# Mutating a minibinder against ORF45

Target, ORF45 (possibly a single domain): MEYRTKDGDVVDDICYRQYGRSDYALQVYELNPGLAEYGPRLPAGLIIQLPEISKPETPELPKISLFD

Starting minibinder, 93 residues: SRRRFRRLVLRSAEELLARVRRRAAAEPPGSPERRRDERIARNLARFIDVVRRDDAARYGELARMLRNYALTVNGLAGYFAQIRFLLKDLMNA

Computed backbone of the complex, before any changes:
């Protein structure tokens, strides 16, 4: 779906308002090439695509970290 | 350009590191939340050092770390995702 950004939008807050959770941020950036170059806070007036989320069958999260 | 993406990665990571340190300082001493955020800050500092040295052999594992944080760290998922996609751009530059 399309979303028009407001000045100072953070992808976390967009996801939280749209889906009730913020862990879809990776999918937002994947769906919108070049979005990351705007920085973490977005300017007003960008048209971004938000993923269509159904009950996904997600892979298990890896428990390893390089430095943990 | 490669130089530009490296600069963007470092700027974004340094800003996130400062944000995580501020969040940790606002959490109760000895709390599990504070300990987690202090660990994240240490890992971000190491991340920044690797990118400053342009040790590109390490970038794949750093991208995986950023992805994991983007899936697991409440309140900061978008910040980690943003840096991960910049790092991927740097890797492909």
């Amino acid at each position: 779906m399309e979303y028009r950004t407001k000045d100072g939008d953070v992808v976390d807050d967009i996801c939280y308002r749209q889906y009730g959770r913020s862990d879809y941020a990776l999918q937002v950036y994947e769906l919108n090439p070049g979005l990351a170059e705007y920085g973490p806070r977005l300017p007003a007036g960008l048209i971004i695509q938000l993923p269509e989320i159904s009950k996904p069958e997600t892979p298990e999260l890896p428990k390893i970290s390089l430095f943990d | 350009s490669r130089r530009r993406f490296r600069r963007l990665v470092l700027r974004s990571a340094e800003e996130l590191l400062a944000r995580v340190r501020r969040r940790a300082a606002a959490e109760p001493p000895g709390s599990p939340e504070r300990r987690r955020d202090e660990r994240i800050a240490r890992n971000l500092a190491r991340f920044i050092d690797v990118v400053r040295r342009d040790d590109a052999a390490r970038y794949g594992e750093l991208a995986r770390m950023l992805r994991n944080y983007a899936l697991t760290v409440n309140g900061l998922a978008g910040y980690f995702a943003q840096i991960r996609f910049l790092l991927k751009d740097l890797m492909n530059a």

The binder's fourth helix lies across target Ala25, Leu26, Tyr29, Ala36 and Pro40, a patch bordered by charged Asp12, Glu37 and Arg41. All structures and binding changes here come from computational predictions of the interface, not from measurements. Residues belong to the binder unless marked as the target's.

## Round 1

What does Gly75→Leu/Leu76→Val do in the loop before helix 4?

Prediction: It ranks about the same and is not kept. Position 75 still only grazes target Asp12, while position 76 loses its backbone hydrogen bond to that residue, apparently at little cost.

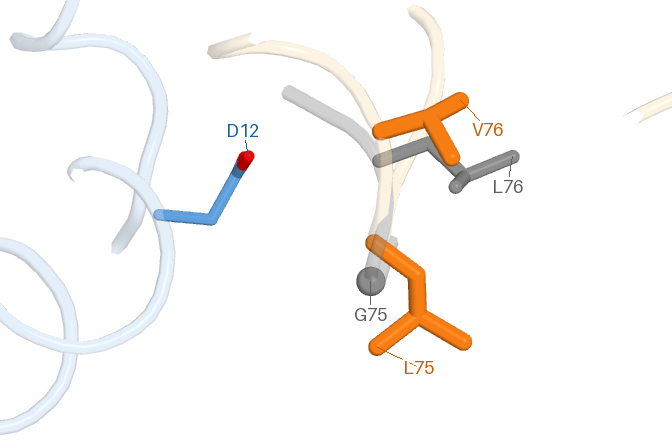
Gly75→Leu/Leu76→Val near target Asp12, with old side chains gray, new ones orange and target residues blue. These views use one predicted model apiece and draw its polar contacts as dashes; the text follows the consensus of the predictions, so the two can differ.

## Round 2

How does Arg58→Gly/Leu71→Tyr/Leu86→Lys fare in helices 3 and 4?

Prediction: It ranks far worse, with no reliable placement on the target. Leu71 had rested against target Leu26, and Leu86 against target Ala36 and Glu37. Disturbing either leucine's packing could be responsible.

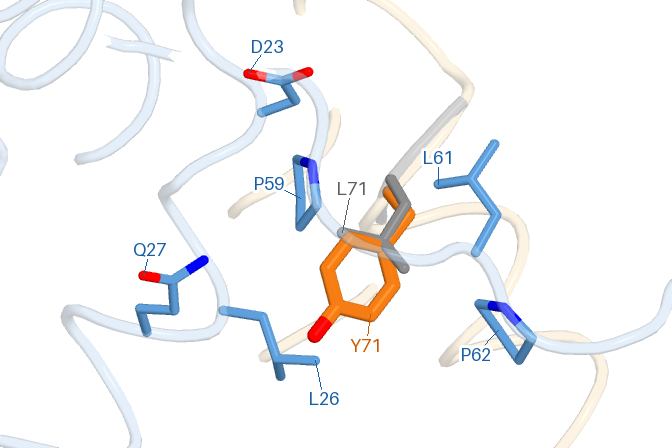
Leu71→Tyr with target Asp23, Leu26 and Gln27.

## Round 3

What about Arg4→Phe/Leu8→Asn/Leu71→Trp, in helices 1 and 3?

Prediction: Binding is predicted to be far weaker, and the bound arrangement is uncertain. Phenylalanine cannot reproduce Arg4's salt bridge to target Glu37, and tryptophan may be too bulky beside target Leu26.

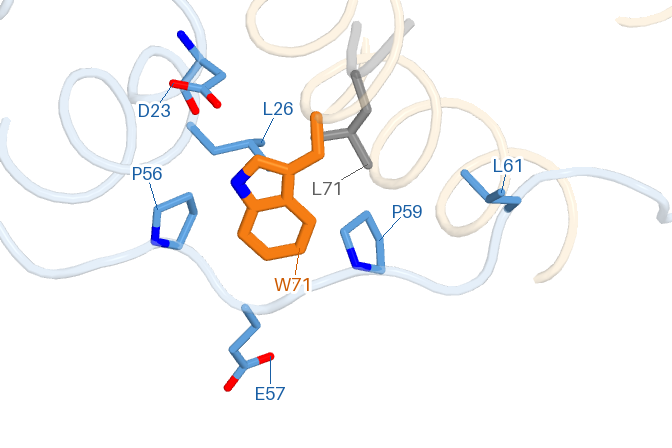
Leu71→Trp with target Asp23, Leu26 and Pro59.

## Round 4

What follows from Asn43→Asp/Gln82→Leu/Phe85→Ile, in helices 2 and 4?

Prediction: The variant ranks far worse. Leu82 retains glutamine's packing but loses its hydrogen bond to the backbone of target Ala36. Ile85 gives up target Glu30, and Asp43 loses the hydrogen bond to target Asp68. Any of these losses may contribute.

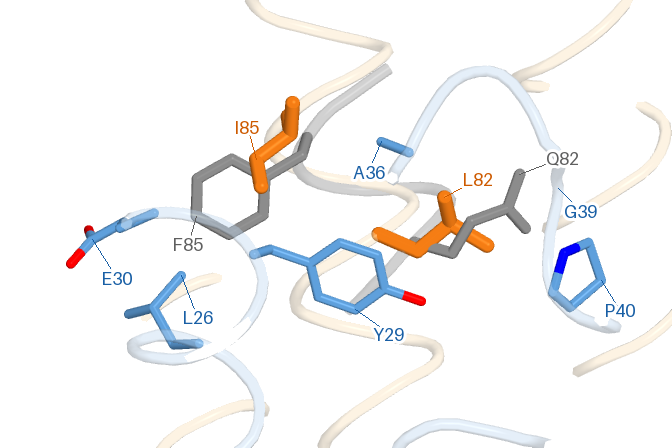
Gln82→Leu/Phe85→Ile with target Tyr29, Glu30 and Ala36.

## Round 5

What does Gly75→Asn/Gly78→Ile do around the start of helix 4?

Prediction: It is predicted to be very harmful, leaving no dependable complex. Gly78's backbone had hydrogen-bonded to target Asp12, a close approach that a branched side chain may obstruct.

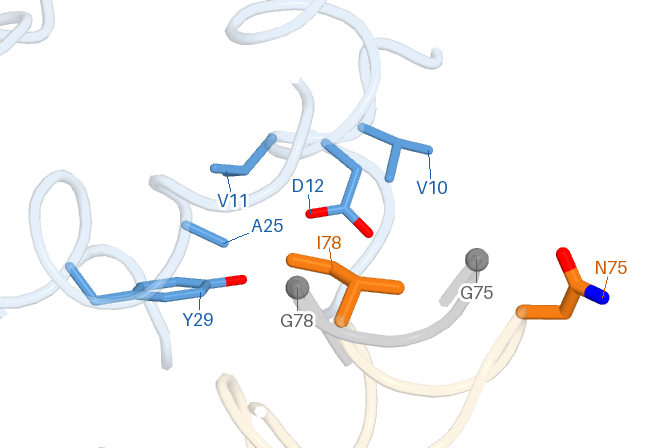
Gly75→Asn/Gly78→Ile with target Val10, Asp12 and Tyr29.

## Round 6

How does helix 4 respond to Ala81→Ser/Gln82→Phe/Phe85→Leu?

Prediction: The design ranks far worse and cannot be placed with confidence. All three original residues packed against target Tyr29, so their combined shape probably matters. Phenylalanine also lacks Gln82's hydrogen-bonding amide.

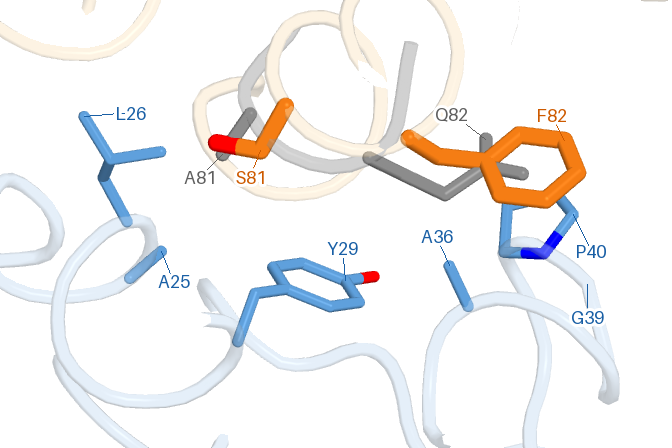
Ala81→Ser/Gln82→Phe with target Ala25, Tyr29 and Ala36.

## Round 7

What comes of Arg64→Glu/Arg84→Tyr, in helices 3 and 4?

Prediction: It ranks better and becomes the current lead. Arg84 only brushed target Leu26, whereas Tyr84 packs against it, plausibly because a ring covers the nonpolar leucine better. Position 64 makes no lasting contact either way, though its charge reversal could contribute. Leu8 also gains contact with target Glu37.

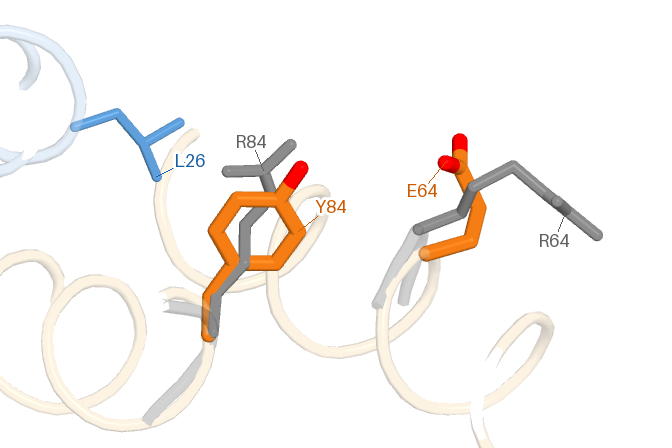
Arg64→Glu/Arg84→Tyr with target Leu26.

## Round 8

Does Arg4→Lys/Phe5→Arg/Ala77→Asn, in helices 1 and 4, change anything?

Prediction: It is predicted to be harmless, and the current lead stays. Positions 4 and 5 lose their salt bridge and packing with target Glu37. Asn77 keeps the backbone bond to target Asp12 and adds a hydrogen bond to target Ser22, perhaps compensating.

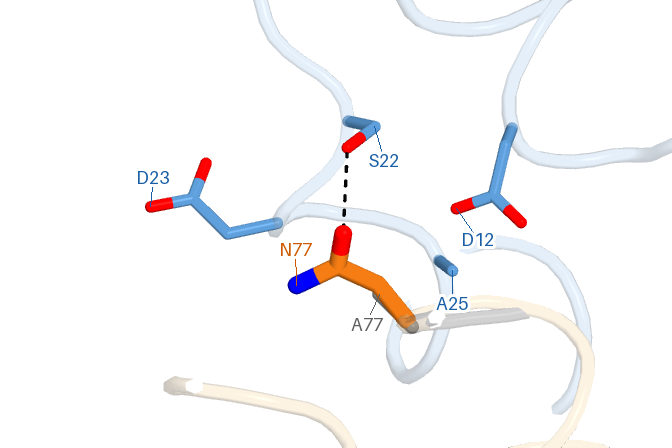
Ala77→Asn with target Asp12, Ser22 and Asp23, the old binder overlaid on the new pose.

## Round 9

How does Ala70→Ile/Gln82→Thr, in helices 3 and 4, compare?

Prediction: It ranks far worse. The shorter Thr82 hydrogen-bonds to target Tyr29 instead of the backbone of target Ala36. Ile70 still meets target Leu26, but Leu71 no longer does. Either change could be costly.

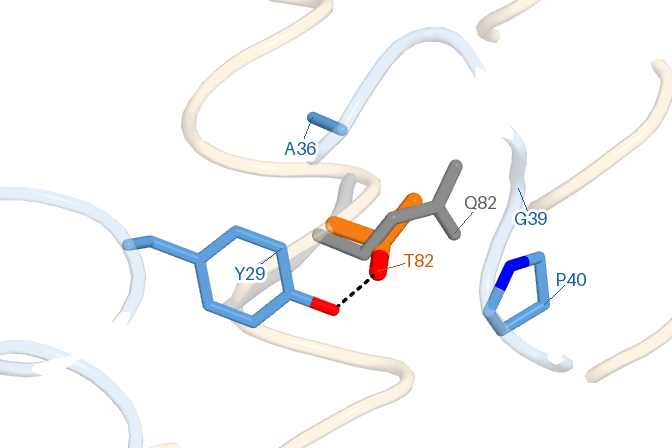
Gln82→Thr with target Tyr29 and Ala36, the old binder overlaid on the new pose.

## Round 10

What about Leu76→Phe/Tyr79→Arg/Phe85→Tyr, in the loop and helix 4?

Prediction: The ranking hardly moves, so none is adopted. Position 76 remains marginal, Arg79 preserves packing against target Pro40, and Tyr85 meets target Leu26, Tyr29 and Glu30 just as phenylalanine's ring did.

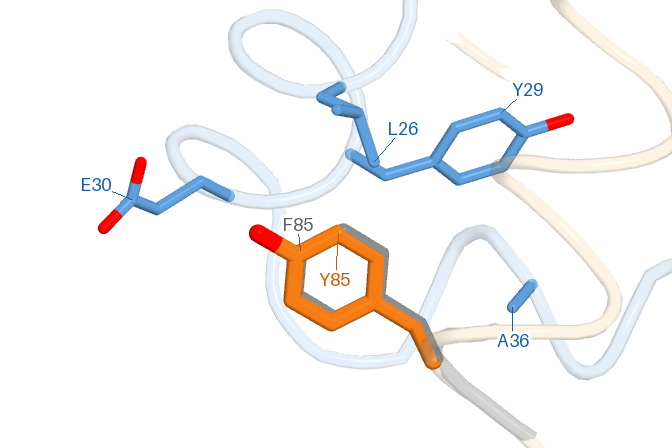
Phe85→Tyr with target Leu26, Tyr29 and Glu30, the old binder overlaid on the new pose.

## Round 11

What does Glu15→Asp/Leu86→Asn do in helices 1 and 4?

Prediction: The variant is predicted to bind more weakly. Aspartate, one carbon shorter, loses the salt bridge to target Arg41. Asn86 gains a hydrogen bond to the backbone of target Ala36 but loses packing against target Glu37.

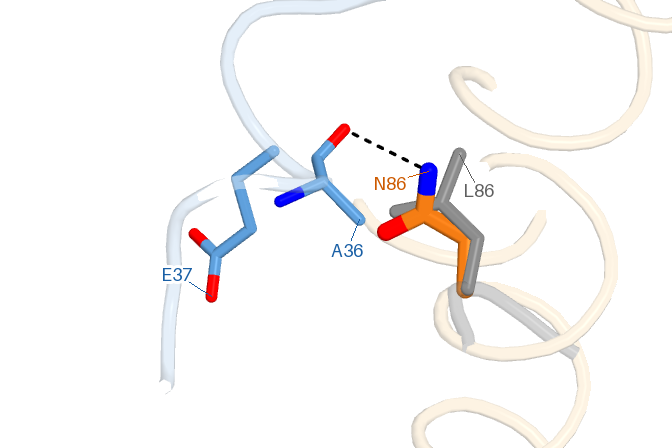
Leu86→Asn with target Ala36 and Glu37.

## Round 12

What happens with Ala70→Phe/Ala81→Met, in helices 3 and 4?

Prediction: It ranks far worse, without a trustworthy binding position. Both alanines sat against target Leu26, and Ala81 also against target Ala25 and Tyr29. Larger side chains probably lack room at one or both sites.

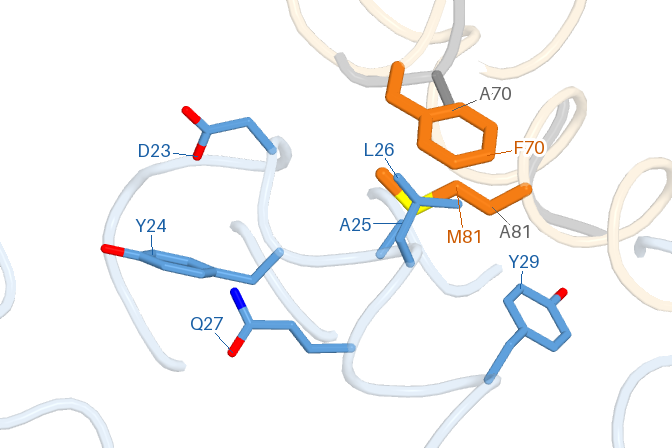
Ala70→Phe/Ala81→Met overlaid on the earlier pose, with target Ala25, Leu26 and Tyr29.

## Round 13

How does Gly75→Asn/Tyr79→Arg/Leu90→Met fare in the loop and helix 4?

Prediction: It ranks better, and all three mutations join the current lead. Asn75 lightly touches target Tyr16 and Ser22 as well as Asp12. Arg79 stays against target Pro40 but nears the similarly charged target Arg41, and position 90 still has no stable contact. These contacts do not clearly explain the gain.

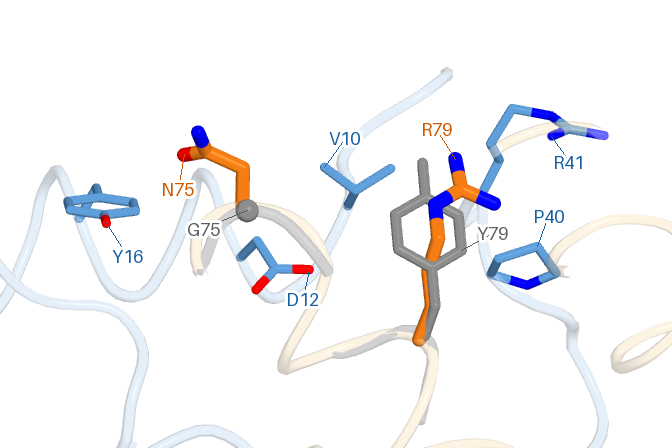
Gly75→Asn/Tyr79→Arg with target Asp12, Tyr16, Pro40 and Arg41.

## Round 14

What follows from Asn75→His/Ala77→Gly/Ala81→Glu in the same region?

Prediction: It ranks far worse, and the binder shifts. Position 77 loses its backbone bond to target Asp12. Glu81 brings bulk and charge against target Ala25, Leu26 and Tyr29, probably a poor match for that largely nonpolar surface.

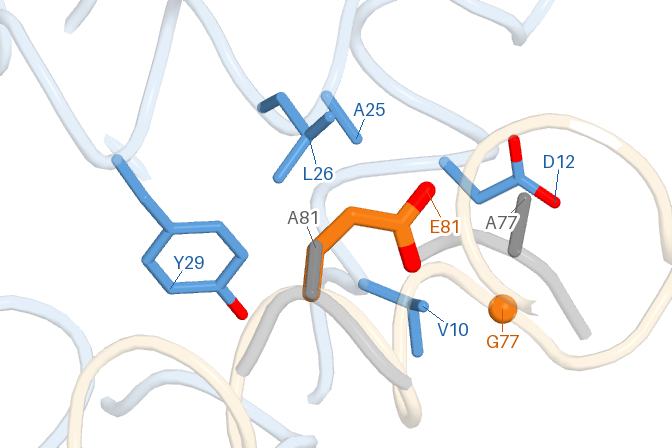
Ala77→Gly/Ala81→Glu with target Asp12, Leu26 and Tyr29, the old binder overlaid on the new pose.

## Round 15

How does helix 3 respond to Ala57→Gly/Asn68→Tyr?

Prediction: The pair is predicted to be harmful. Position 68, previously without stable contact, now packs along target Pro59 to Pro62, while position 57 stays off the interface. The contacts leave the decline unexplained, although glycine may destabilize the helix.

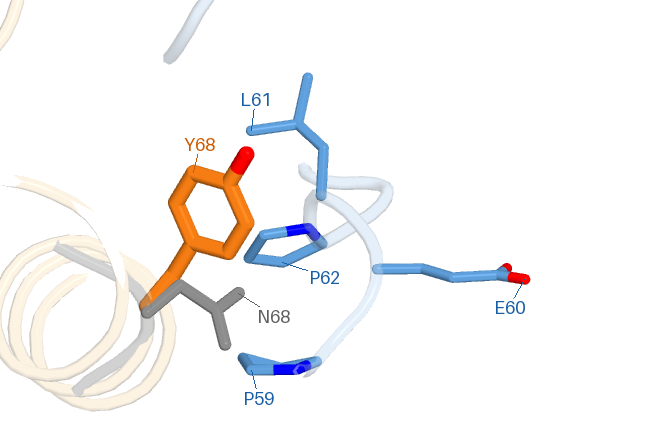
Asn68→Tyr with target Pro59 to Pro62, the old binder overlaid on the new pose.

## Round 16

What does Ala77→Pro/Tyr84→His/Phe85→Tyr do to helix 4?

Prediction: Far weaker binding is expected. Proline has no backbone NH, and position 77's hydrogen bond to target Asp12 disappears. His84 and Tyr85 retain their predecessors' contacts. Since Tyr85 was tolerated in round 10, Pro77 or His84 is the likelier cause.

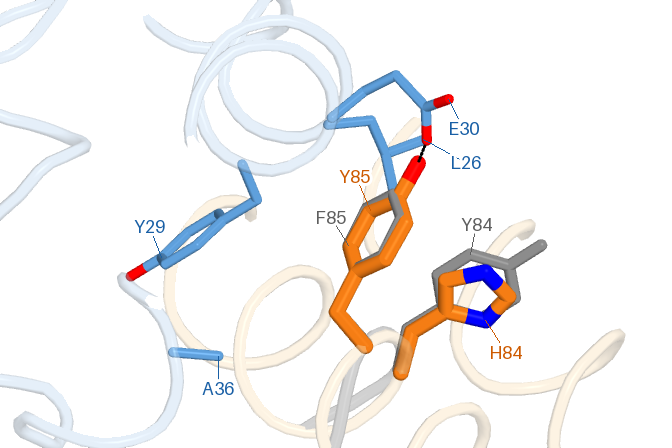
Tyr84→His/Phe85→Tyr with target Leu26, Tyr29 and Glu30.

## Round 17

What about Asn75→Gly/Arg79→His, in the loop and helix 4?

Prediction: It ranks worse. Gly75 loses the faint contact with target Tyr16, while His79 still meets target Pro40 without the like-charge pairing with target Arg41. This suggests that Asn75, Arg79 or both contribute to round 13's gain.

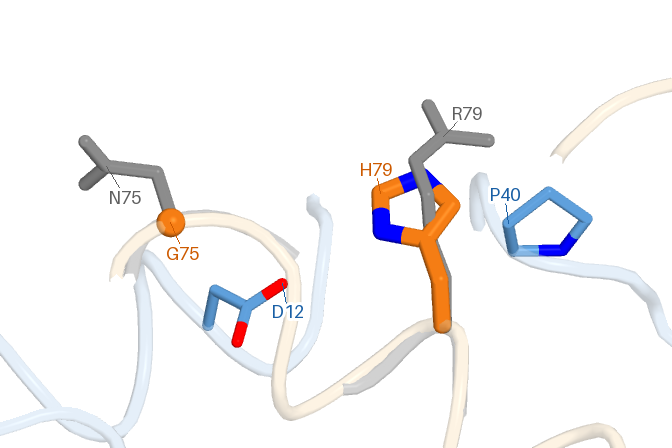
Asn75→Gly/Arg79→His with target Asp12 and Pro40, the old binder overlaid on the new pose.

## Round 18

How does Glu15→Thr/Asn75→Lys/Phe85→Asn, spanning helix 1, the loop and helix 4, compare?

Prediction: It is predicted to be very harmful. Thr15 loses the salt bridge to target Arg41, and Asn85 only skims target Leu26, Tyr29 and Glu30. A new backbone hydrogen bond between Lys75 and target Ser22 apparently cannot compensate.

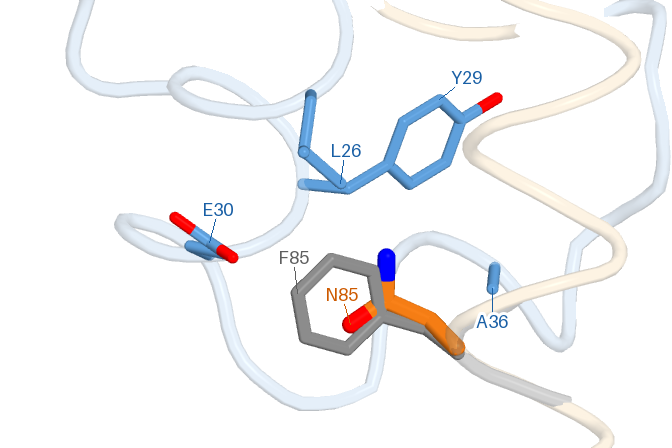
Phe85→Asn with target Leu26, Tyr29 and Glu30, the old binder overlaid on the new pose.

## Round 19

What comes of Leu71→Gln/Ala77→Leu/Ala81→Gln, in helices 3 and 4?

Prediction: It ranks far worse, and no convincing complex emerges. Polar glutamines replace two nonpolar contacts with target Leu26, which may spoil the fit, as might extra bulk at position 77 beside target Asp12.

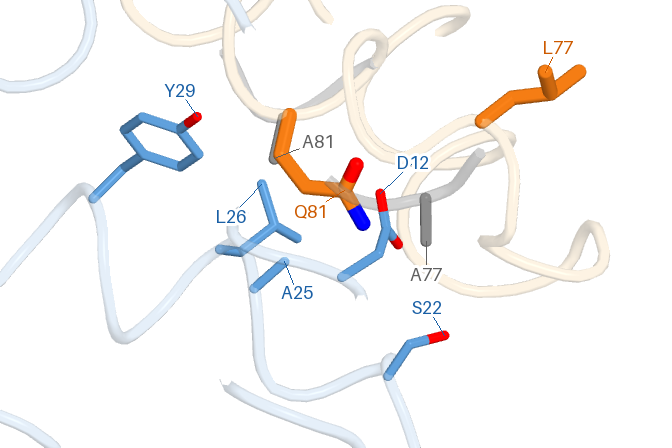
Ala77→Leu/Ala81→Gln overlaid on the earlier pose, with target Asp12, Leu26 and Tyr29.

## Which design ranks best?

The round 13 design, carrying Arg64→Glu/Gly75→Asn/Tyr79→Arg/Arg84→Tyr/Leu90→Met, ranks far better than the start and has a confidently predicted interface.

Final sequence: SRRRFRRLVLRSAEELLARVRRRAAAEPPGSPERRRDERIARNLARFIDVVRRDDAARYGELAEMLRNYALTVNNLAGRFAQIYFLLKDMMNA

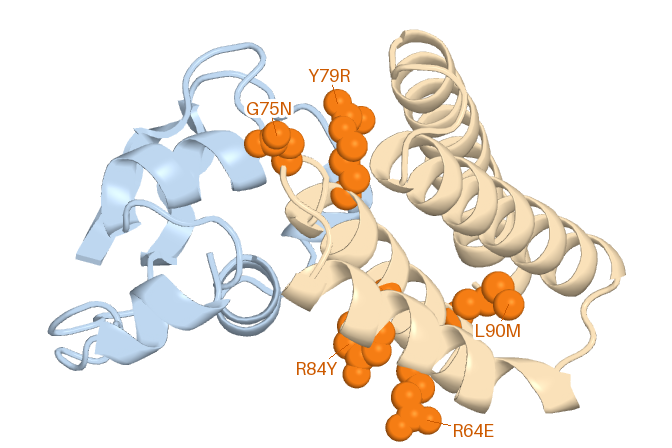
The final complex, with the target pale blue, the binder pale orange and mutated side chains as orange spheres.

## What does this target want from a binder?

The predictions favor an interface carried by helix 4, although individual preferences are inferred from grouped mutations. Ala77 and Gly78 offer backbone hydrogen bonds to target Asp12. Small Ala81, the amide of Gln82 and an aromatic ring at 85 surround target Tyr29, with Gln82 also bonding to the backbone of target Ala36.

Around this core, the predictions favor small Ala70, nonpolar Leu71 and aromatic Tyr84 against target Leu26, Leu86 against target Ala36 and Glu37, and Glu15 reaching target Arg41. Asn75 with Arg79 is also favored, for unclear reasons.

They disfavor bulk at 78 or 81, proline at 77, losing the amide at 82 or the ring at 85, and polar replacements for the leucines at 71 and 86. Extra contacts elsewhere do not guarantee tighter predicted binding.